# Side-chain swaps in a minibinder against a DUF1805 domain-containing protein

The target was a DUF1805 domain-containing protein: MAQVEVEINGKKEQGFEIPLPTAPLVGVYSSNGFVMCGYLNLSAAEKLGVSAAMVKGVKTVDDLLKASIQGMTKKAEEKGVKIGMTGKEALSLLS

The starting binder was: SREEARRLYRKYVEFLEEVFKKNGSPTYIKLAKAALANAIIEEYEEAGDEELVEEFEEELEEILQ

Folding the sequences together gives this model.
């Protein structure tokens, strides 16, 4: 397991990589949003009022930054997150 | 074993708490813990361990309340 620091819009944000048998748990958060792998429960994120988005098929934080957004909460969409943008682009909007 | 699954979950929860310490909100760590619990549920459903699956489904409900 690893904590990984990434720079988004000149800010240092925190990411994580947790090894699991089938696929690793991977995510990056900022003060205004959260992007995570396909284990993210988007329905729960919506109910909790979180600006959150999901990517699929990622093994590292670097993969997440390059991966395509496949889903997001309404609050993330209101900040400009869209299906098909990269995780890095989404995190820039959520920074 | 079941005890090892519980220990691994607790270890990863402690790690996530450290990750979110800086600027994380309580809702972010809830979502990360719920994702971890869901991953464990999927693994043990495939293995057919119904008792462990039920245990982590209860944990998932507690996390998200």
């Amino acid at each position: 397991m690893a904590q990984v620091e990434v720079e988004i819009n000149g800010k240092k944000e925190q990411g994580f990589e947790i090894p699991l048998p089938t696929a690793p748990l991977v995510g990056v958060y900022s003060s205004n949003g959260f992007v995570m792998c396909g284990y993210l429960n988007l329905s729960a994120a919506e109910k909790l009022g979180v600006s959150a988005a999901m990517v699929k098929g990622v093994k590292t934080v670097d993969d997440l930054l390059k991966a395509s957004i496949q889903g997001m909460t309404k609050k993330a969409e209101e900040k400009g997150v869209k299906i098909g943008m990269t995780g890095k682009e989404a995190l820039s909007l959520l920074s | 074993s079941r005890e090892e699954a519980r220990r691994l979950y607790r270890k990863y929860v402690e790690f996530l708490e450290e990750v979110f310490k800086k600027n994380g909100s309580p809702t972010y760590i809830k979502l990360a813990k719920a994702a971890l619990a869901n991953a464990i549920i999927e693994e043990y459903e495939e293995a057919g361990d119904e008792e462990l699956v039920e245990e982590f489904e209860e944990e998932l409900e507690e996390i998200l309340q």

All structures and changes in binding reported here were predicted by computation, not measured.

Step 1. F20A left the design a weaker predicted binder, and the starting sequence remained the current lead. Phe20, in the binder's first helix, had rested against target Phe16, Tyr29 and Phe34, whereas alanine reached only Tyr29. Removing the ring probably left this aromatic patch poorly covered, despite new hydrogen bonds nearby.

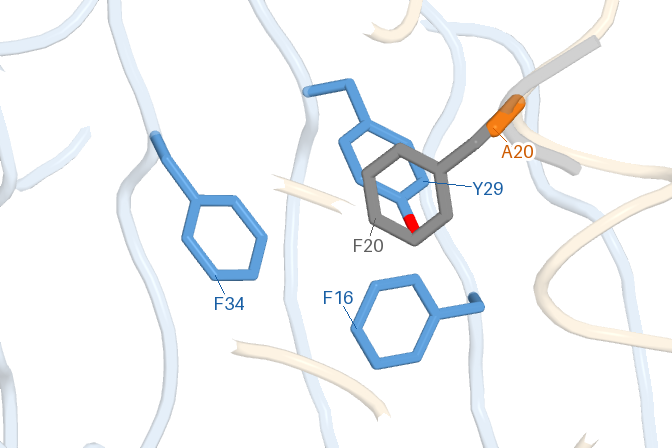
F20A beside target Phe16, Tyr29 and Phe34, with the old side chain gray, the new one orange and target residues blue. In every panel, a dashed line is a polar contact in that particular model; only those that persist from model to model count as bonds in the text.

Step 2. Predicted binding of the N23S and I29L variant was improved, and it became the current lead. In the binder's loop, Ser23 still met target Tyr29 but lacked the backbone hydrogen bond made by asparagine. Binder position 29, in the second helix, had no lasting target contact before or after. The contacts did not explain the gain, and neither swap was tested alone.

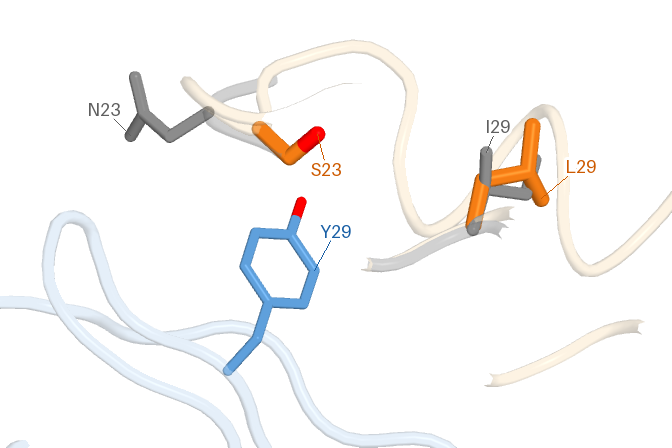
N23S and I29L, shown with target Tyr29.

Step 3. T27L and K30G, applied to the current lead, yielded a looser modelled binder and were dropped. In the second helix, leucine added target Val50 to threonine's contact with Leu48, while binder position 30 made no steady contact in either form. Binder Glu42 lost target Tyr39. Glycine may have destabilized the helix, although the two effects were not separated.

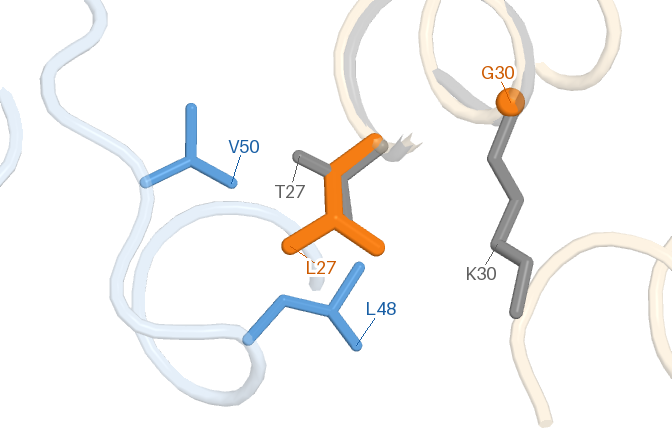
T27L and K30G near target Leu48 and Val50.

Step 4. V19T with K30V made the design a much weaker binder in the prediction, and neither was kept. In the first helix, threonine gained a hydrogen bond to target Gln3 and packing against Tyr29, but gave up valine's contact with Phe16. Binder Val30 only grazed target Leu48, and binder Phe20 lost target Phe34. A polar hydroxyl may have suited the edge of the aromatic patch poorly.

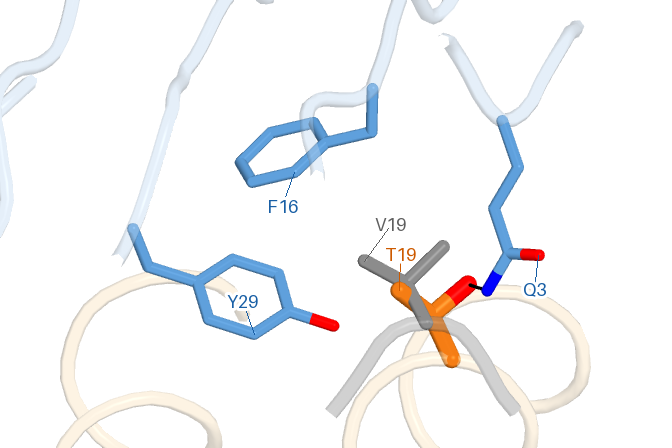
V19T with target Gln3, Phe16 and Tyr29.

Step 5. In computed binding, the Y12N and Y28M variant was essentially unchanged, so the current lead stood. Tyr12, in the binder's first helix, had touched target Met1, Ile18 and Leu20 and hydrogen-bonded to the Pro19 backbone; asparagine retained only Ile18. In the second helix, methionine kept target Tyr29, Gly33 and Phe34 but lost Val50 and the hydrogen bond to the Gly33 backbone. That these losses cost so little suggested that neither tyrosine was indispensable.

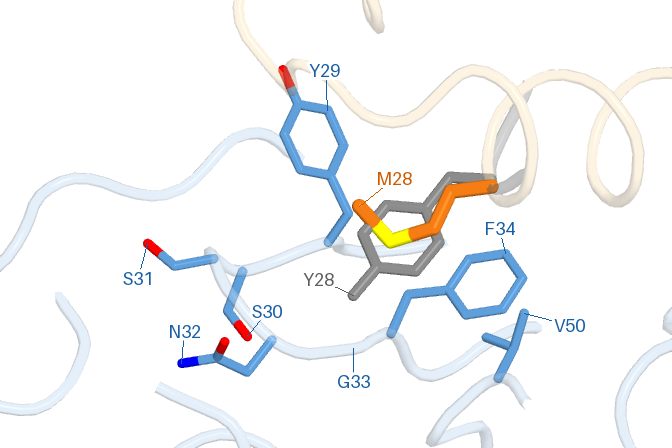
Y28M alongside target Tyr29, Gly33, Phe34 and Val50.

Step 6. L36M yielded a binder expected to hold the target more loosely, and was set aside. Leu36, in the binder's second helix, had only brushed target Leu20 and Leu25, while methionine lay against both and reached Ile18. The added contact did not account for the decline; ordering a more flexible side chain may have carried a cost.

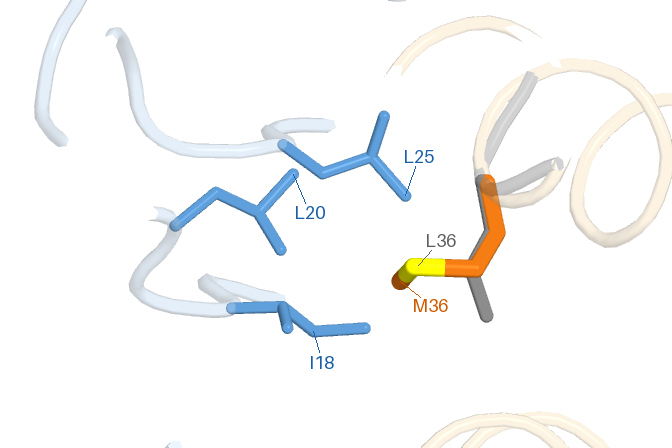
L36M with target Ile18, Leu20 and Leu25.

Step 7. S23I left the binder far weaker in predicted affinity and was discarded. Isoleucine touched target Tyr29 as serine had, but binder Val19 shifted its packing from target Phe16 to Tyr29. A bulky, branched residue may have strained the loop and disturbed the end of the first helix.

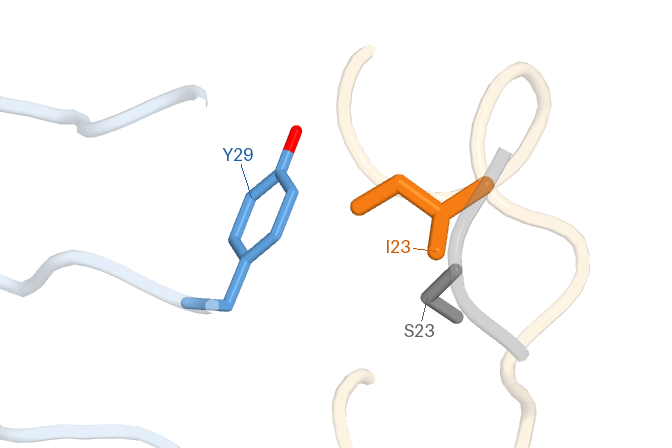
S23I next to target Tyr29.

Step 8. Modelled binding of the F20V variant was severely impaired, and the current lead was retained. Like alanine in step 1, valine kept target Tyr29 but lost Phe16 and Phe34. The two single swaps suggested that hydrophobicity alone was insufficient here, and that the patch called for the reach and flat face of a ring.

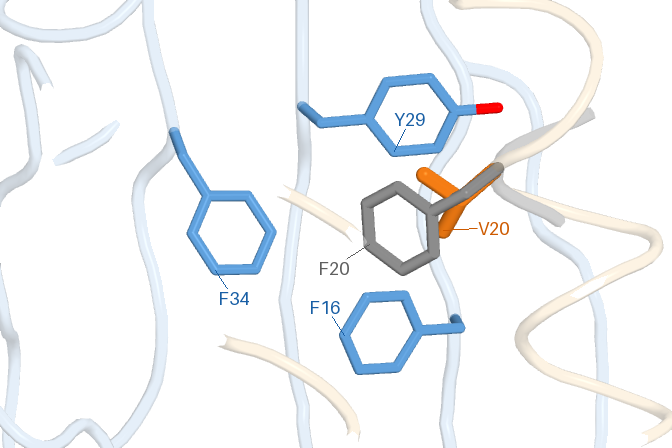
F20V facing target Phe16, Tyr29 and Phe34.

Step 9. Y12V and A35W, applied together, gave a far looser predicted binder and were not kept. Binder Val12 lost target Leu20 and the hydrogen bond to Pro19. In the second helix, alanine had met target Met36 and Tyr39; tryptophan added Phe16, Leu25, Val26, Phe34 and Cys37. However, binder Leu16 lost target Ile18, and binder Leu31 lost target Ala44 and Val50. The large ring may have wedged the surfaces apart, though its effect was not isolated.

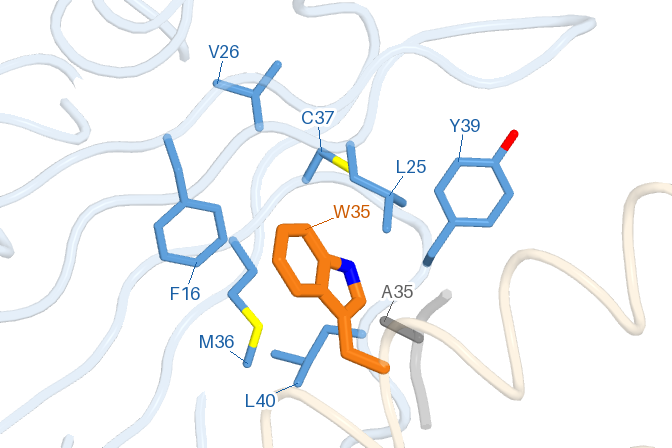
A35W among target Phe16, Leu25, Val26, Met36, Cys37 and Tyr39.

Step 10. A35G left the design a stronger computed binder, and this variant became the current lead. Alanine had sat against target Met36 and Tyr39, whereas glycine only skimmed those residues and Leu25. Lighter contact did not itself explain the gain. Space may have been tight enough that removing a methyl group let the helix settle, outweighing glycine's usual cost to helix stability.

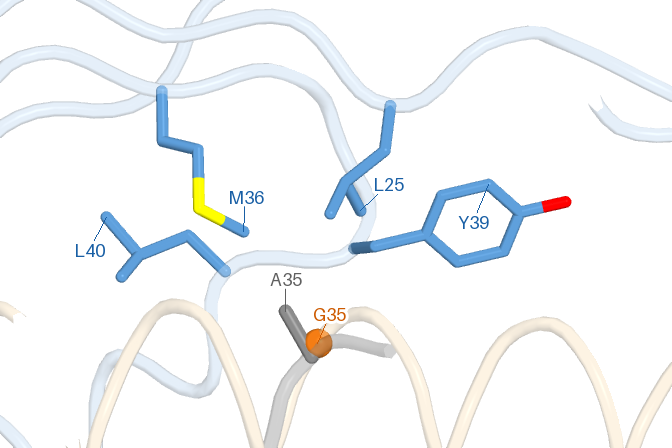
A35G opposite target Leu25, Met36, Tyr39 and Leu40.

Step 11. Binding of the S23M and L36M variant was predicted to be sharply impaired, and both swaps were dropped. Binder Met23 reached target Ser30 as well as Tyr29, and binder Met36 added target Ile18 and Leu25 to Leu20. Meanwhile, binder Val19 lost target Phe16, and binder Tyr28 lost target Tyr29 and a hydrogen bond to the Ser30 backbone. Given steps 6 and 7, both swaps plausibly contributed.

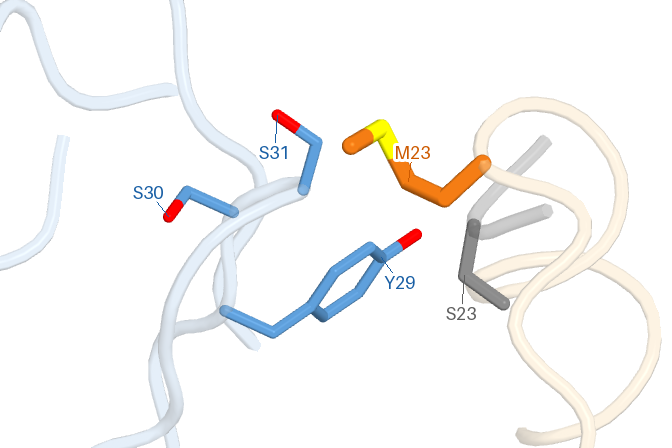
S23M with target Tyr29, Ser30 and Ser31.

Step 12. T27S and Y28H yielded a binder modelled as about equivalent to the current lead, which stayed in place. Binder position 27 exchanged target Val50 for Leu48. Histidine kept target Gly33 and Phe34 but gave up Tyr29, Val50 and the hydrogen bonds to the Ser30 and Gly33 backbones. As in step 5, covering Gly33 and Phe34 appeared to be enough.

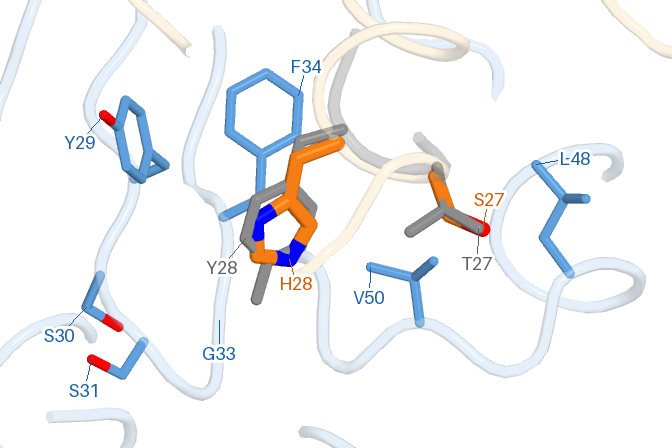
Y28H and T27S near target Tyr29, Gly33, Phe34, Leu48 and Val50.

Step 13. A32V with E42Y left a much weaker predicted binder, and the pair was rejected. In the second helix, binder Ala32 had lightly touched target Phe16, Leu25, Phe34 and Met36; valine pressed on Phe16 and Phe34. Binder Phe15 and Val19 lost target Phe16, and binder Phe20 lost target Phe34, suggesting that valine crowded out the first helix. Binder Tyr42 also lacked glutamate's faint contact with target Tyr39, so either swap could have mattered.

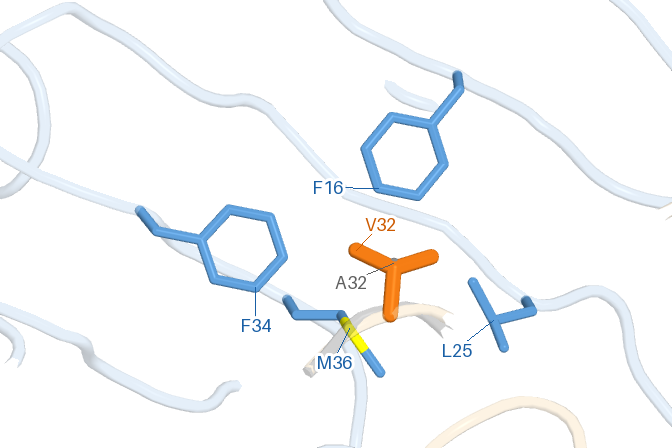
A32V with target Phe16, Leu25, Phe34 and Met36.

Step 14. In expected binding, the E42K and E43F variant was about unchanged, and it was not adopted. Late in the second helix, lysine grazed target Tyr39 as glutamate had. Binder Phe43 kept target Pro21 and replaced a hydrogen bond to Thr22 with packing against it. Nonpolar contact may have made up for the lost polar one.

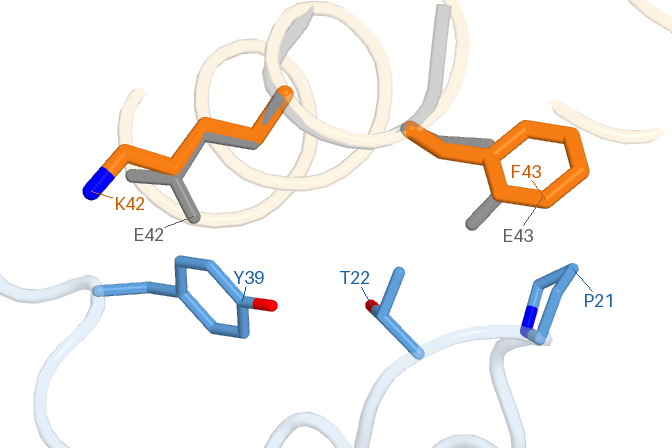
E43F and E42K beside target Pro21, Thr22 and Tyr39.

Step 15. K11E and Y28H, applied to the current lead, produced a looser computed binder and were discarded. Binder position 11, in the first helix, touched target Met1 with either charge. Histidine again kept only target Gly33 and Phe34, and binder Thr27 lost target Val50. Because Y28H had been tolerated in step 12, the charge reversal was a plausible cause, although T27S might have compensated there.

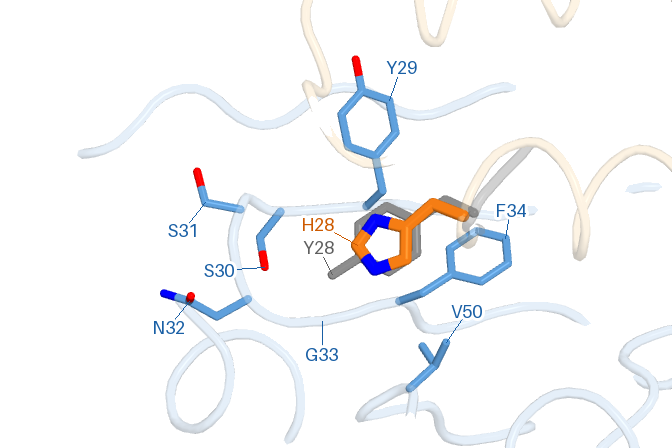
Y28H with target Tyr29, Ser30, Gly33, Phe34 and Val50.

Step 16. S23V left the design a far weaker binder in the model and was not carried forward. Valine preserved the contact with target Tyr29, while binder Val19 gained packing on that residue and binder Thr27 on target Leu48. These contacts did not explain the loss, but the result fitted steps 7 and 11 in suggesting that the loop disfavored larger, nonpolar side chains.

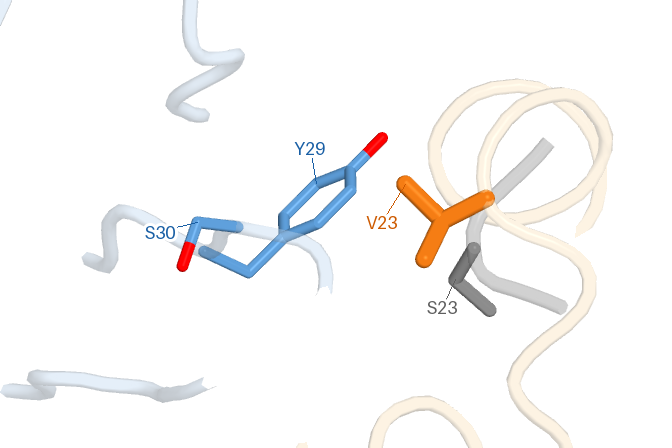
S23V next to target Tyr29 and Ser30.

Step 17. Predicted binding of the Y12N and E43Y variant was improved, making it the current lead. Binder Asn12 again retained only target Ile18. Binder Tyr43 lay against target Pro21 and Thr22 without glutamate's hydrogen bond, and neighboring binder Glu42 gained contact with target Thr22 and a hydrogen bond to Tyr39. A better fit at this end of the helix may have driven the gain, but neither swap was isolated.

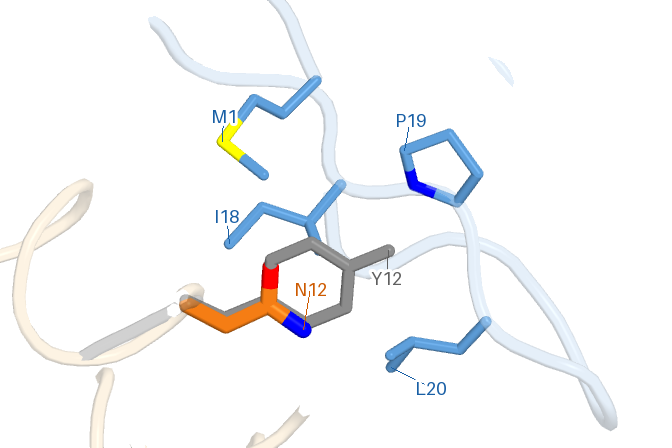
Y12N with target Met1, Ile18, Pro19 and Leu20.

The best design overall came from step 17. It carried Y12N, N23S, I29L, A35G and E43Y, and was predicted to bind far better than the starting binder, with a confidently modelled interface.

Its sequence was: SREEARRLYRKNVEFLEEVFKKSGSPTYLKLAKAGLANAIIEYYEEAGDEELVEEFEEELEEILQ

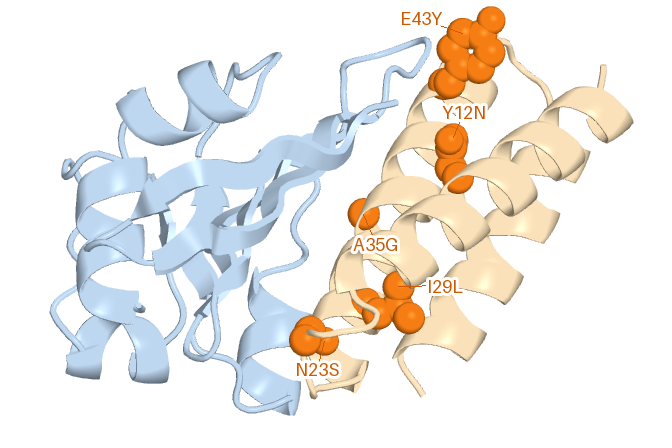
The final complex, with the target pale blue, the binder pale orange and side chains that differ from the start as orange spheres.

Overall, the predictions favored a hydrophobic binder face spread over two helices. In the first, Phe15, Leu16 and Val19 together covered target Phe16 and Ile18, and position 20 did best with a ring spanning target Phe16, Tyr29 and Phe34. In the second, Leu31 sat against target Phe34 and the helix bearing Ala44, Ala45 and Leu48. Binder Phe15, Leu16 and Leu31 were never swapped, so their importance was inferred from contacts alone. Tyrosine, methionine or histidine at binder position 28 could cover target Gly33 and Phe34, and an aromatic residue at position 43 suited target Pro21 and Thr22, with binder Glu42 available to hydrogen-bond to target Tyr39.

Between these larger residues, the predictions favored small ones on the binder: glycine at 35, serine at 23 and probably alanine at 32. They argued against shrinking Phe20, placing larger nonpolar residues at 23 or using methionine at 36 and, less certainly, against threonine at 19, glutamate at 11 or tryptophan at 35. Added contact alone was a poor guide to predicted affinity, especially when it displaced neighboring binder residues from the target's aromatic patch.